Client: How does a binder grip a surface that is crowded with acidic side chains, yet has a few greasy residues and an arginine among them?

Consultant: That is the problem posed by this site on Immunity protein 53 from Bacillota, where a strand runs beside a helix. All structures and outcomes here are computed, and no effect on binding has been checked by experiment.

Client: The target sequence is: MSLVKWLAGWYKKNCNDNCEHCYGVKITTVDNPGWSIKIDLTGTGFEQKTFETVYLDRSDNNWIRCLVNDNIFKGFGGPENLEEILEIFKEWVTDLSKKEEFKSPCSKYEF

The starting nanobody, numbered sequentially rather than by an antibody scheme, is: QVQLVESGGRLVQTGGSLRLSCAASGDTFRIYEMGWFRQAPGKEREFVAAIPWSLPSTYYADSVAGRFTISRDNAKNTVALQMNSLKPEDTAIYYCAAIGRGSSSGKYDYWGQGTQVTVSS

Modelled complex:
């Protein structure tokens, strides 16, 4: 599945799940040159999921910085890194191996 | 604590191929990404290639794109760099490096001792 199709599906699932004020996904360019991706997590259930900040400075055109604050996933990167930011987001929201132990069992009571 | 050990550096002819390997040991669960850097005499260390620990994509410096391939074996905690169509300007000490999860600097924290690659005319 392509990242674009996956992202569309994630948005459909999570914004239909009670998020009346979900601002969705914003992808913009920045002046240095590069990408800014902001994904509103409000109402998605990921507000309390721990995100380890990702900061990689490989070269002038190949760098990324991803963090979560204020219920927003924020990904920034160089001109070559748009797809990488989306992959980081996808891995984070689908990676059960990195969840806190005390969170995973409680989800079973949801249908 | 992560320890990195490179191997495979040697003398090769222009146009030849060479495969470098890097074995990681210790607290390898802390690794976010592994990569290769190189330093030629009189030059600054430069990025060559990177492979994240759990993401599917690989990244290359423009000078090596299409000629070098980075790969990894998570079961063996190893990363390899396949170098094809080698040129004299690829002569350098090649370093395996790793960056840990949650880095605040973006800089690679763990480095091997280096392995010499020499490409003769």
């Amino acid at each position: 599945m392509s990242l674009v199709k996956w992202l569309a599906g994630w948005y459909k699932k999570n914004c239909n799940d009670n998020c009346e004020h979900c601002y969705g996904v914003k992808i913009t360019t920045v002046d240095n040159p590069g990408w800014s991706i902001k994904i509103d997590l409000t109402g998605t259930g990921f507000e309390q999921k721990t995100f380890e900040t990702v900061y990689l400075d490989r070269s002038d055109n190949n760098w990324i910085r991803c963090l979560v604050n204020d219920n927003i996933f924020k990904g920034f990167g160089g001109p070559e890194n748009l797809e990488e930011i989306l992959e980081i987001f996808k891995e984070w929201v689908t990676d059960l191996s990195k969840k806190e132990e005390f969170k995973s069992p409680c989800s079973k009571y949801e249908f | 604590q992560v320890q990195l050990v490179e191997s495979g550096g040697r003398l090769v002819q222009t146009g030849g191929s060479l495969r470098l390997s890097c074995a990681a040991s210790g607290d390898t669960f802390r690794i976010y990404e592994m990569g290769w850097f190189r330093q030629a005499p009189g030059k600054e260390r430069e990025f060559v290639a990177a492979i994240p620990w759990s993401l599917p994509s690989t990244y290359y410096a423009d000078s090596v794109a299409g000629r070098f391939t980075i790969s990894r074996d998570n079961a063996k905690n190893t990363v390899a760099l396949q170098m094809n169509s080698l040129k004299p300007e690829d002569t350098a000490i090649y370093y395996c490096a790793a960056i840990g999860r949650g880095s605040s600097s973006g800089k690679y924290d763990y480095w091997g001792q280096g392995t010499q690659v020499t490409v003769s005319s």

With that as the baseline, what do the binder swaps E33Y and G106Y do?

Consultant: The mutant ranks far lower, with no reliable docking. In CDR1, E33 forms a salt bridge with target R58, which tyrosine cannot. In CDR3, G106 hydrogen-bonds backbone to backbone with target D57. Either swap could be responsible.

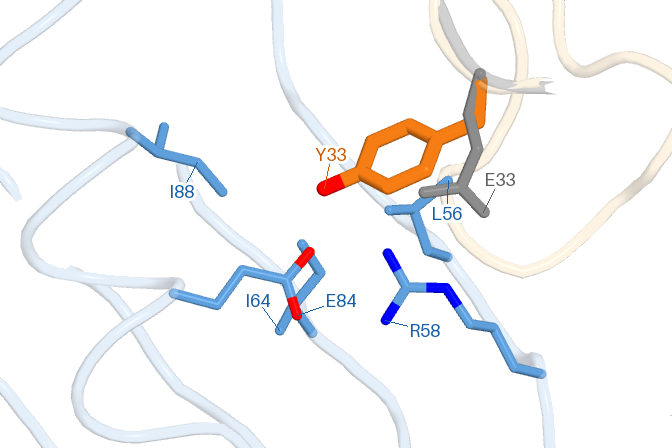
E33Y overlaid on the baseline pose near target L56, R58 and E84, with the old side chain gray, the new orange and target residues blue. Dashes in these pictures mark polar contacts in a single prediction; the text follows the consensus of the predictions, so the two can differ.

Client: What about S105F with G106N, both in CDR3?

Consultant: That ranks far lower, and the binder's placement becomes uncertain. S105 only grazes target Y55, but larger side chains here may disturb the backbone bond to target D57.

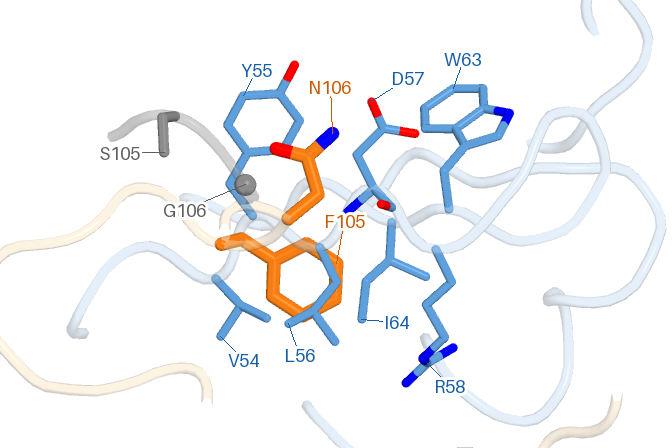
S105F and G106N overlaid on the baseline pose near target Y55 and D57.

Client: And Y59D with S105T?

Consultant: Far lower, without a dependable pose. The CDR2 ring of Y59 rests against target R58 and E84. Aspartate removes it and brings negative charge toward E84, plausibly a bigger cost than altering the peripheral S105.

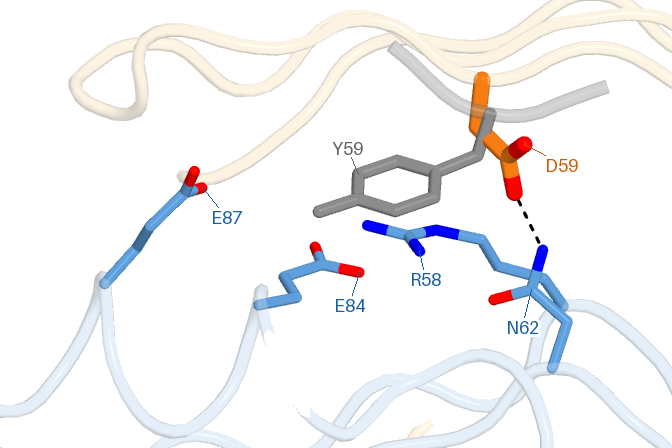
Y59D near target R58, N62 and E84.

Client: How does L55M with G106I fare?

Consultant: It also ranks far lower and finds no settled position. In CDR2, L55 leans on target E91, which methionine could conceivably do too. Branched isoleucine may strain the backbone at 106, though neither swap is isolated.

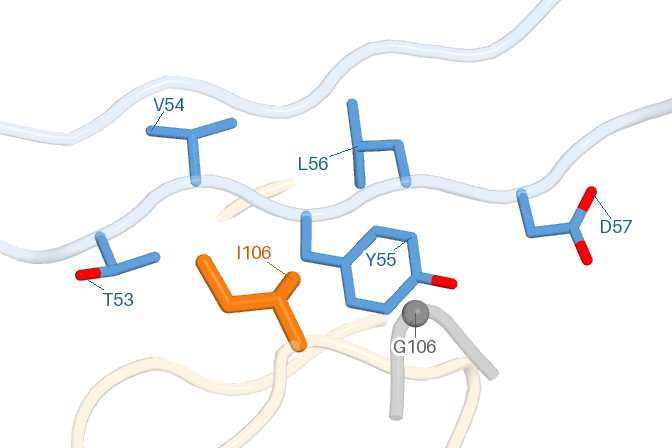
G106I overlaid on the baseline pose near target Y55, L56 and D57.

Client: What comes of E33D with S54R?

Consultant: This ranks higher and becomes the baseline. D33 keeps the contacts with target L56 and R58. In CDR2, S54 has no consistent partner, whereas arginine reaches target E91 for a salt bridge, a natural fit for an acidic helix. Binder R30 also pairs with target E52, and binder Y108 engages target R58, so the gain may be shared.

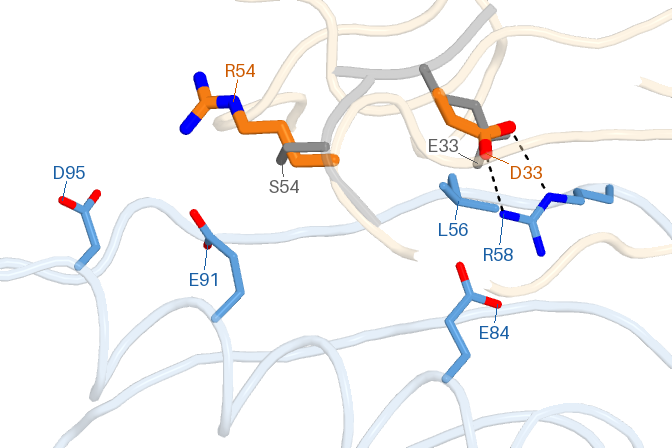
E33D and S54R near target R58, E84 and E91.

Client: From there, A50V with Y59G?

Consultant: The ranking falls steeply, and no trustworthy complex emerges. Both CDR2 residues sit against target R58. Valine may crowd it, while glycine strips away the ring that also covers target E84.

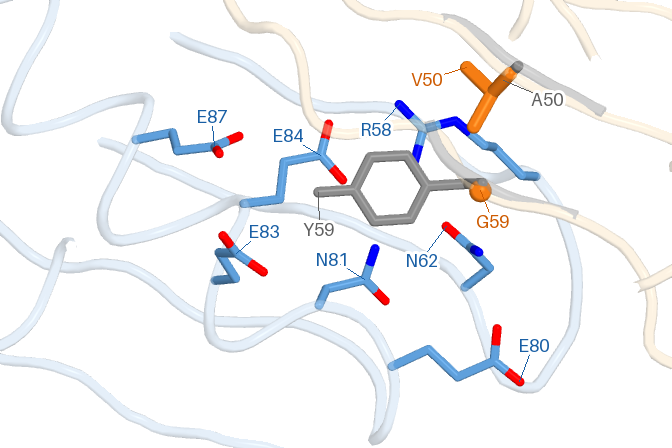
A50V and Y59G overlaid on the baseline pose near target R58 and E84.

Client: Y32N with D33M, in CDR1?

Consultant: Far lower, with the docking unresolved. Y32 covers target V54, L56 and I88 and hydrogen-bonds to target E84. Asparagine offers little to that greasy patch, and methionine cannot form the salt bridge with target R58.

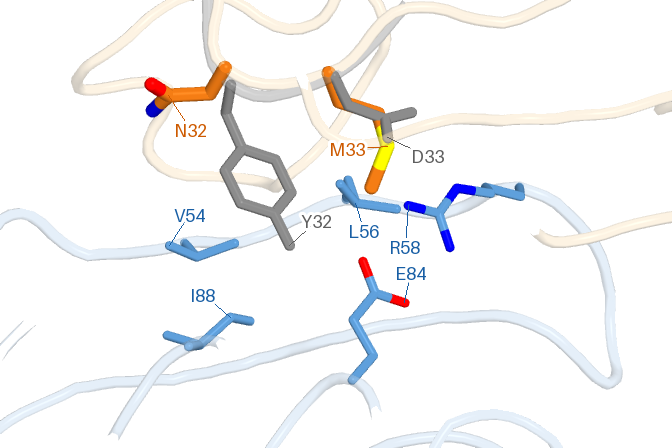
Y32N and D33M overlaid on the baseline pose near target V54, L56, R58 and I88.

Client: Suppose Y32T is paired with Y59D?

Consultant: That mutant ranks far lower and lacks a credible pose. Both rings flanking target E84 give way to small polar groups, probably leaving too little surface to bury.

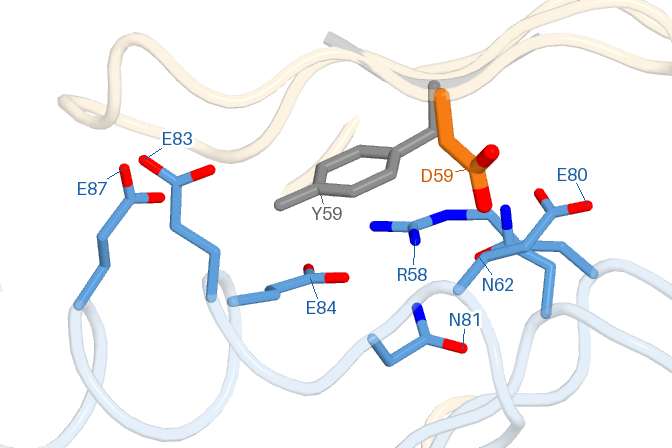
Y59D overlaid on the baseline pose near target R58, N62 and E84.

Client: What happens with P56E and R101Y?

Consultant: The pair ranks higher, and both swaps carry forward. In CDR2, proline's contact with target E87 gives way to a backbone hydrogen bond, and binder S57 gains one too. Proline lacks an amide hydrogen, so removing it may matter more than adding charge. In CDR3, Y101 gives up arginine's salt bridge with target E91 and hydrogen bond to target E52, but lies against E52 and V54 on the target. The credit cannot be divided.

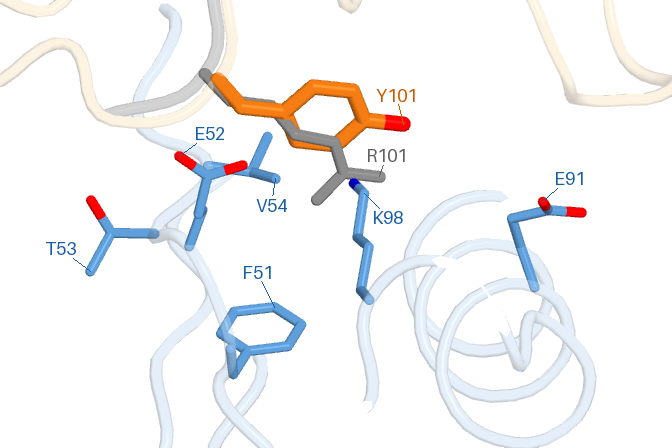
R101Y near target E52, V54 and E91.

Client: And S104E with G106R, in CDR3?

Consultant: It ranks about level, so the baseline stays. Like serine, E104 merely brushes target Y55. R106 retains the backbone bond and adds a salt bridge to target D57, plus packing and a hydrogen bond with Y55. Those additions bring no net gain, but they show that 106 need not be glycine.

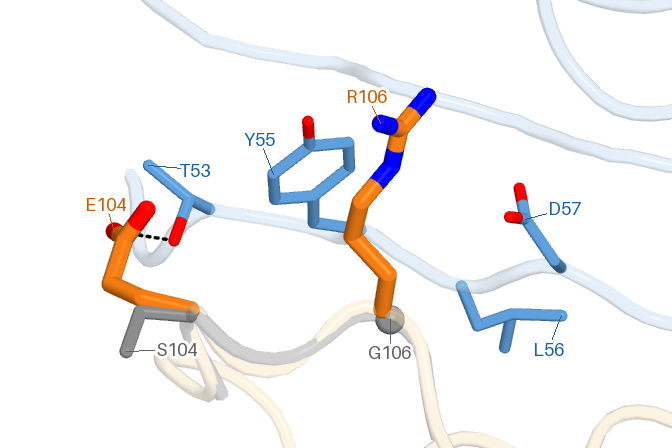
S104E and G106R near target Y55 and D57.

Client: How about R54S with I99V?

Consultant: It drops far lower, with no convincing placement. Serine forfeits the salt bridges R54 makes on this baseline with target E91 and D95. Valine trims the CDR3 side chain touching target L56, a seemingly milder change.

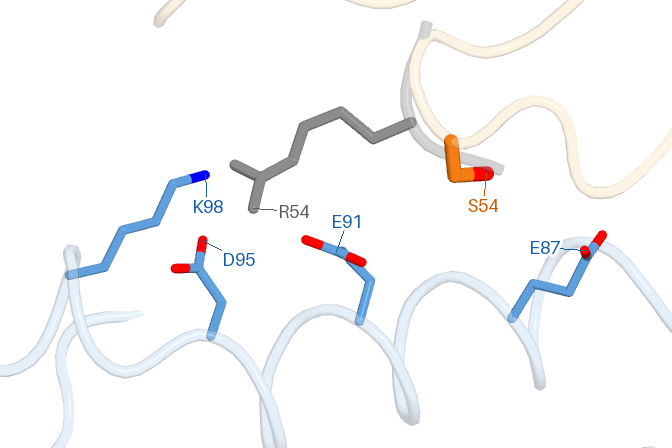
R54S overlaid on the baseline pose near target E91 and D95.

Client: And Y59F with I99V?

Consultant: This one ranks higher and takes over as the baseline. On the preceding baseline, Y59 touches target N62 and E84; without the hydroxyl, the ring reaches R58 as well. V99 still meets target L56. Valine is therefore acceptable here, which points toward R54S as the previous mutant's problem.

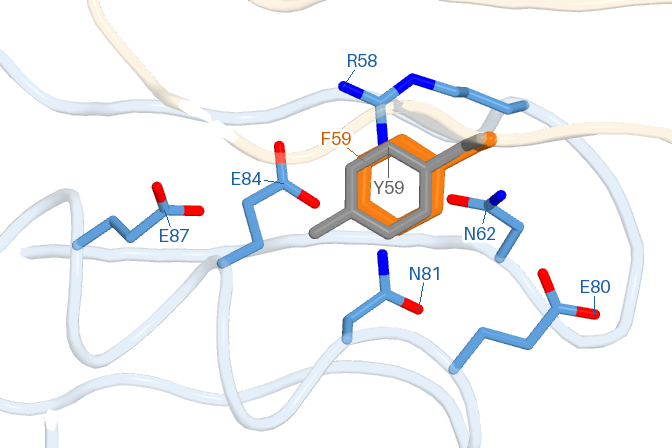
Y59F near target R58, N62 and E84.

Client: What does S104E with G106R do on this baseline?

Consultant: Now it ranks far lower, and the pose is uncertain. The replaced residues still just skim target Y55 and bond to the backbone of target D57, so the contacts do not explain the difference.

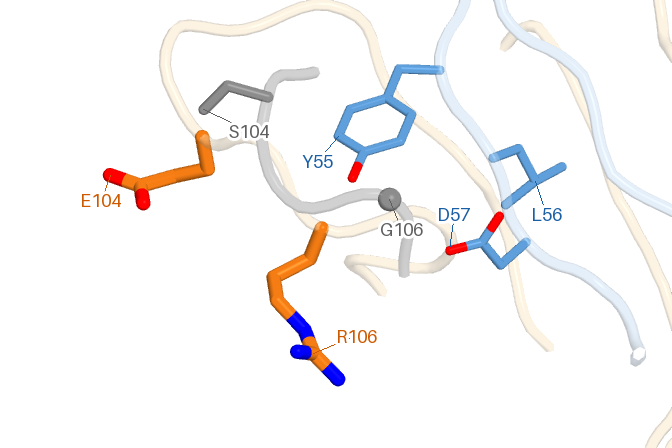
S104E and G106R overlaid on the baseline pose near target Y55 and D57.

Client: What if S104E comes with F29N instead?

Consultant: The ranking is essentially unchanged, and neither swap is kept. Position 29 in CDR1 has no regular partner either way, and 104 stays at the fringe of target Y55. Framework residue F47 loses its contact with target S59 at no evident cost.

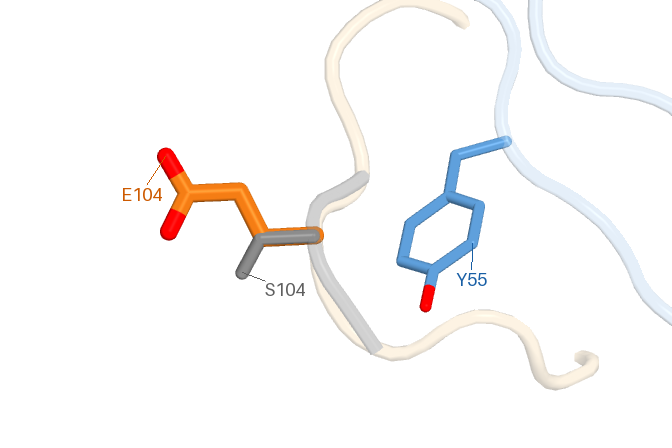
S104E near target Y55.

Client: And F29N with G106R?

Consultant: Roughly a tie, leaving the baseline in place. N29 stays out of the interface, while R106 keeps the backbone bond, pairs with target D57 and touches Y55. Alongside F29N, then, S104E and G106R are each tolerated.

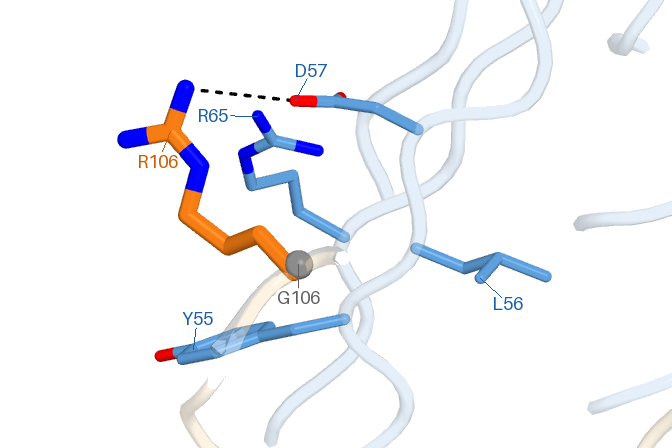
G106R near target Y55 and D57.

Client: Where does R54S with E56D land?

Consultant: Far lower, with no firm docking. Aspartate could in principle keep the backbone bond to target E87, though it holds its charge closer in. Losing the salt bridge to target E91 is the suspect shared with the other R54S mutant.

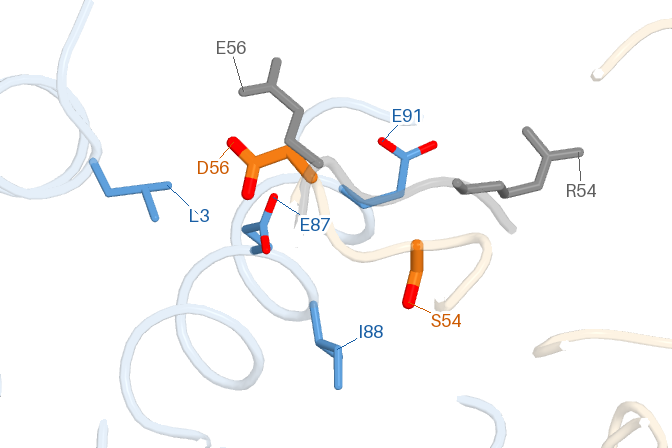
R54S and E56D overlaid on the baseline pose near target E87 and E91.

Client: F59Y with G102S?

Consultant: That ranks lower. Tyrosine hydrogen-bonds to the backbone of target E84 but loses contact with target R58 and N62, while binder L55 picks up target E91. In CDR3, S102 keeps glycine's backbone bond to target T53. The ring's lost packing may outweigh the new bond, although serine could contribute.

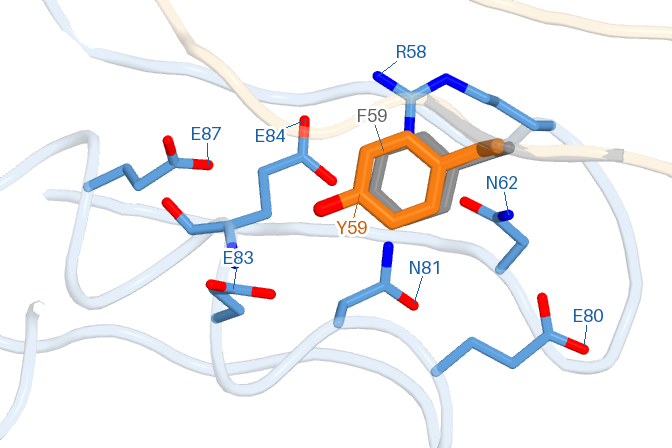
F59Y near target R58, N62 and E84.

Client: What about D33K with S105T?

Consultant: The mutant ranks far lower and has no reliable pose. Lysine might suit nearby target E84, but it replaces the salt bridge to target R58 with likely repulsion. S105T, at the edge of target Y55, cannot be cleared of blame.

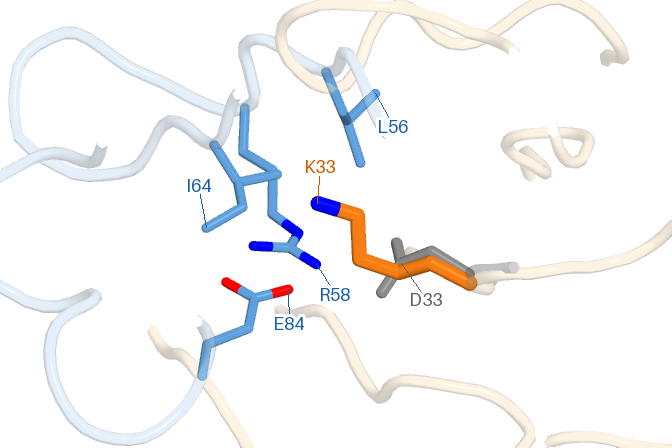
D33K overlaid on the baseline pose near target R58 and E84.

Client: Which design comes out best overall?

Consultant: The one carrying E33D, S54R, P56E, Y59F, I99V and R101Y. It ranks far higher than the start, with a confidently predicted interface: QVQLVESGGRLVQTGGSLRLSCAASGDTFRIYDMGWFRQAPGKEREFVAAIPWRLESTFYADSVAGRFTISRDNAKNTVALQMNSLKPEDTAIYYCAAVGYGSSSGKYDYWGQGTQVTVSS

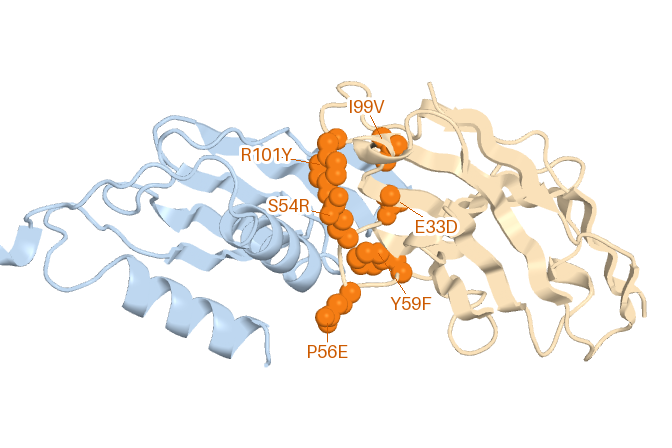
The whole final complex, target pale blue and binder pale orange, with side chains that differ from the start as orange spheres.

Client: So what does this target want from a binder?

Consultant: The predictions favor charges matched to specific partners: an acid at binder 33 for target R58, and arginine at binder 54 for target E91. They favor rings around these, with binder Y32 over the target's V54, L56 and I88, binder F59 and Y108 against target R58, and binder Y101 on target E52 and V54. Compact binder residues A50 and V99 fit against target R58 and L56, respectively. Backbone bonds complete the grip, from binder 56 and 57 to target E87, and from binder 102 and 106 to target T53 and D57.

They disfavor mutants that lose the acid at 33, the arginine at 54, or the rings at 32 and 59, although all that evidence comes from paired swaps. Enlarging binder positions 104 to 106 brings no predicted gain and often accompanies a large drop.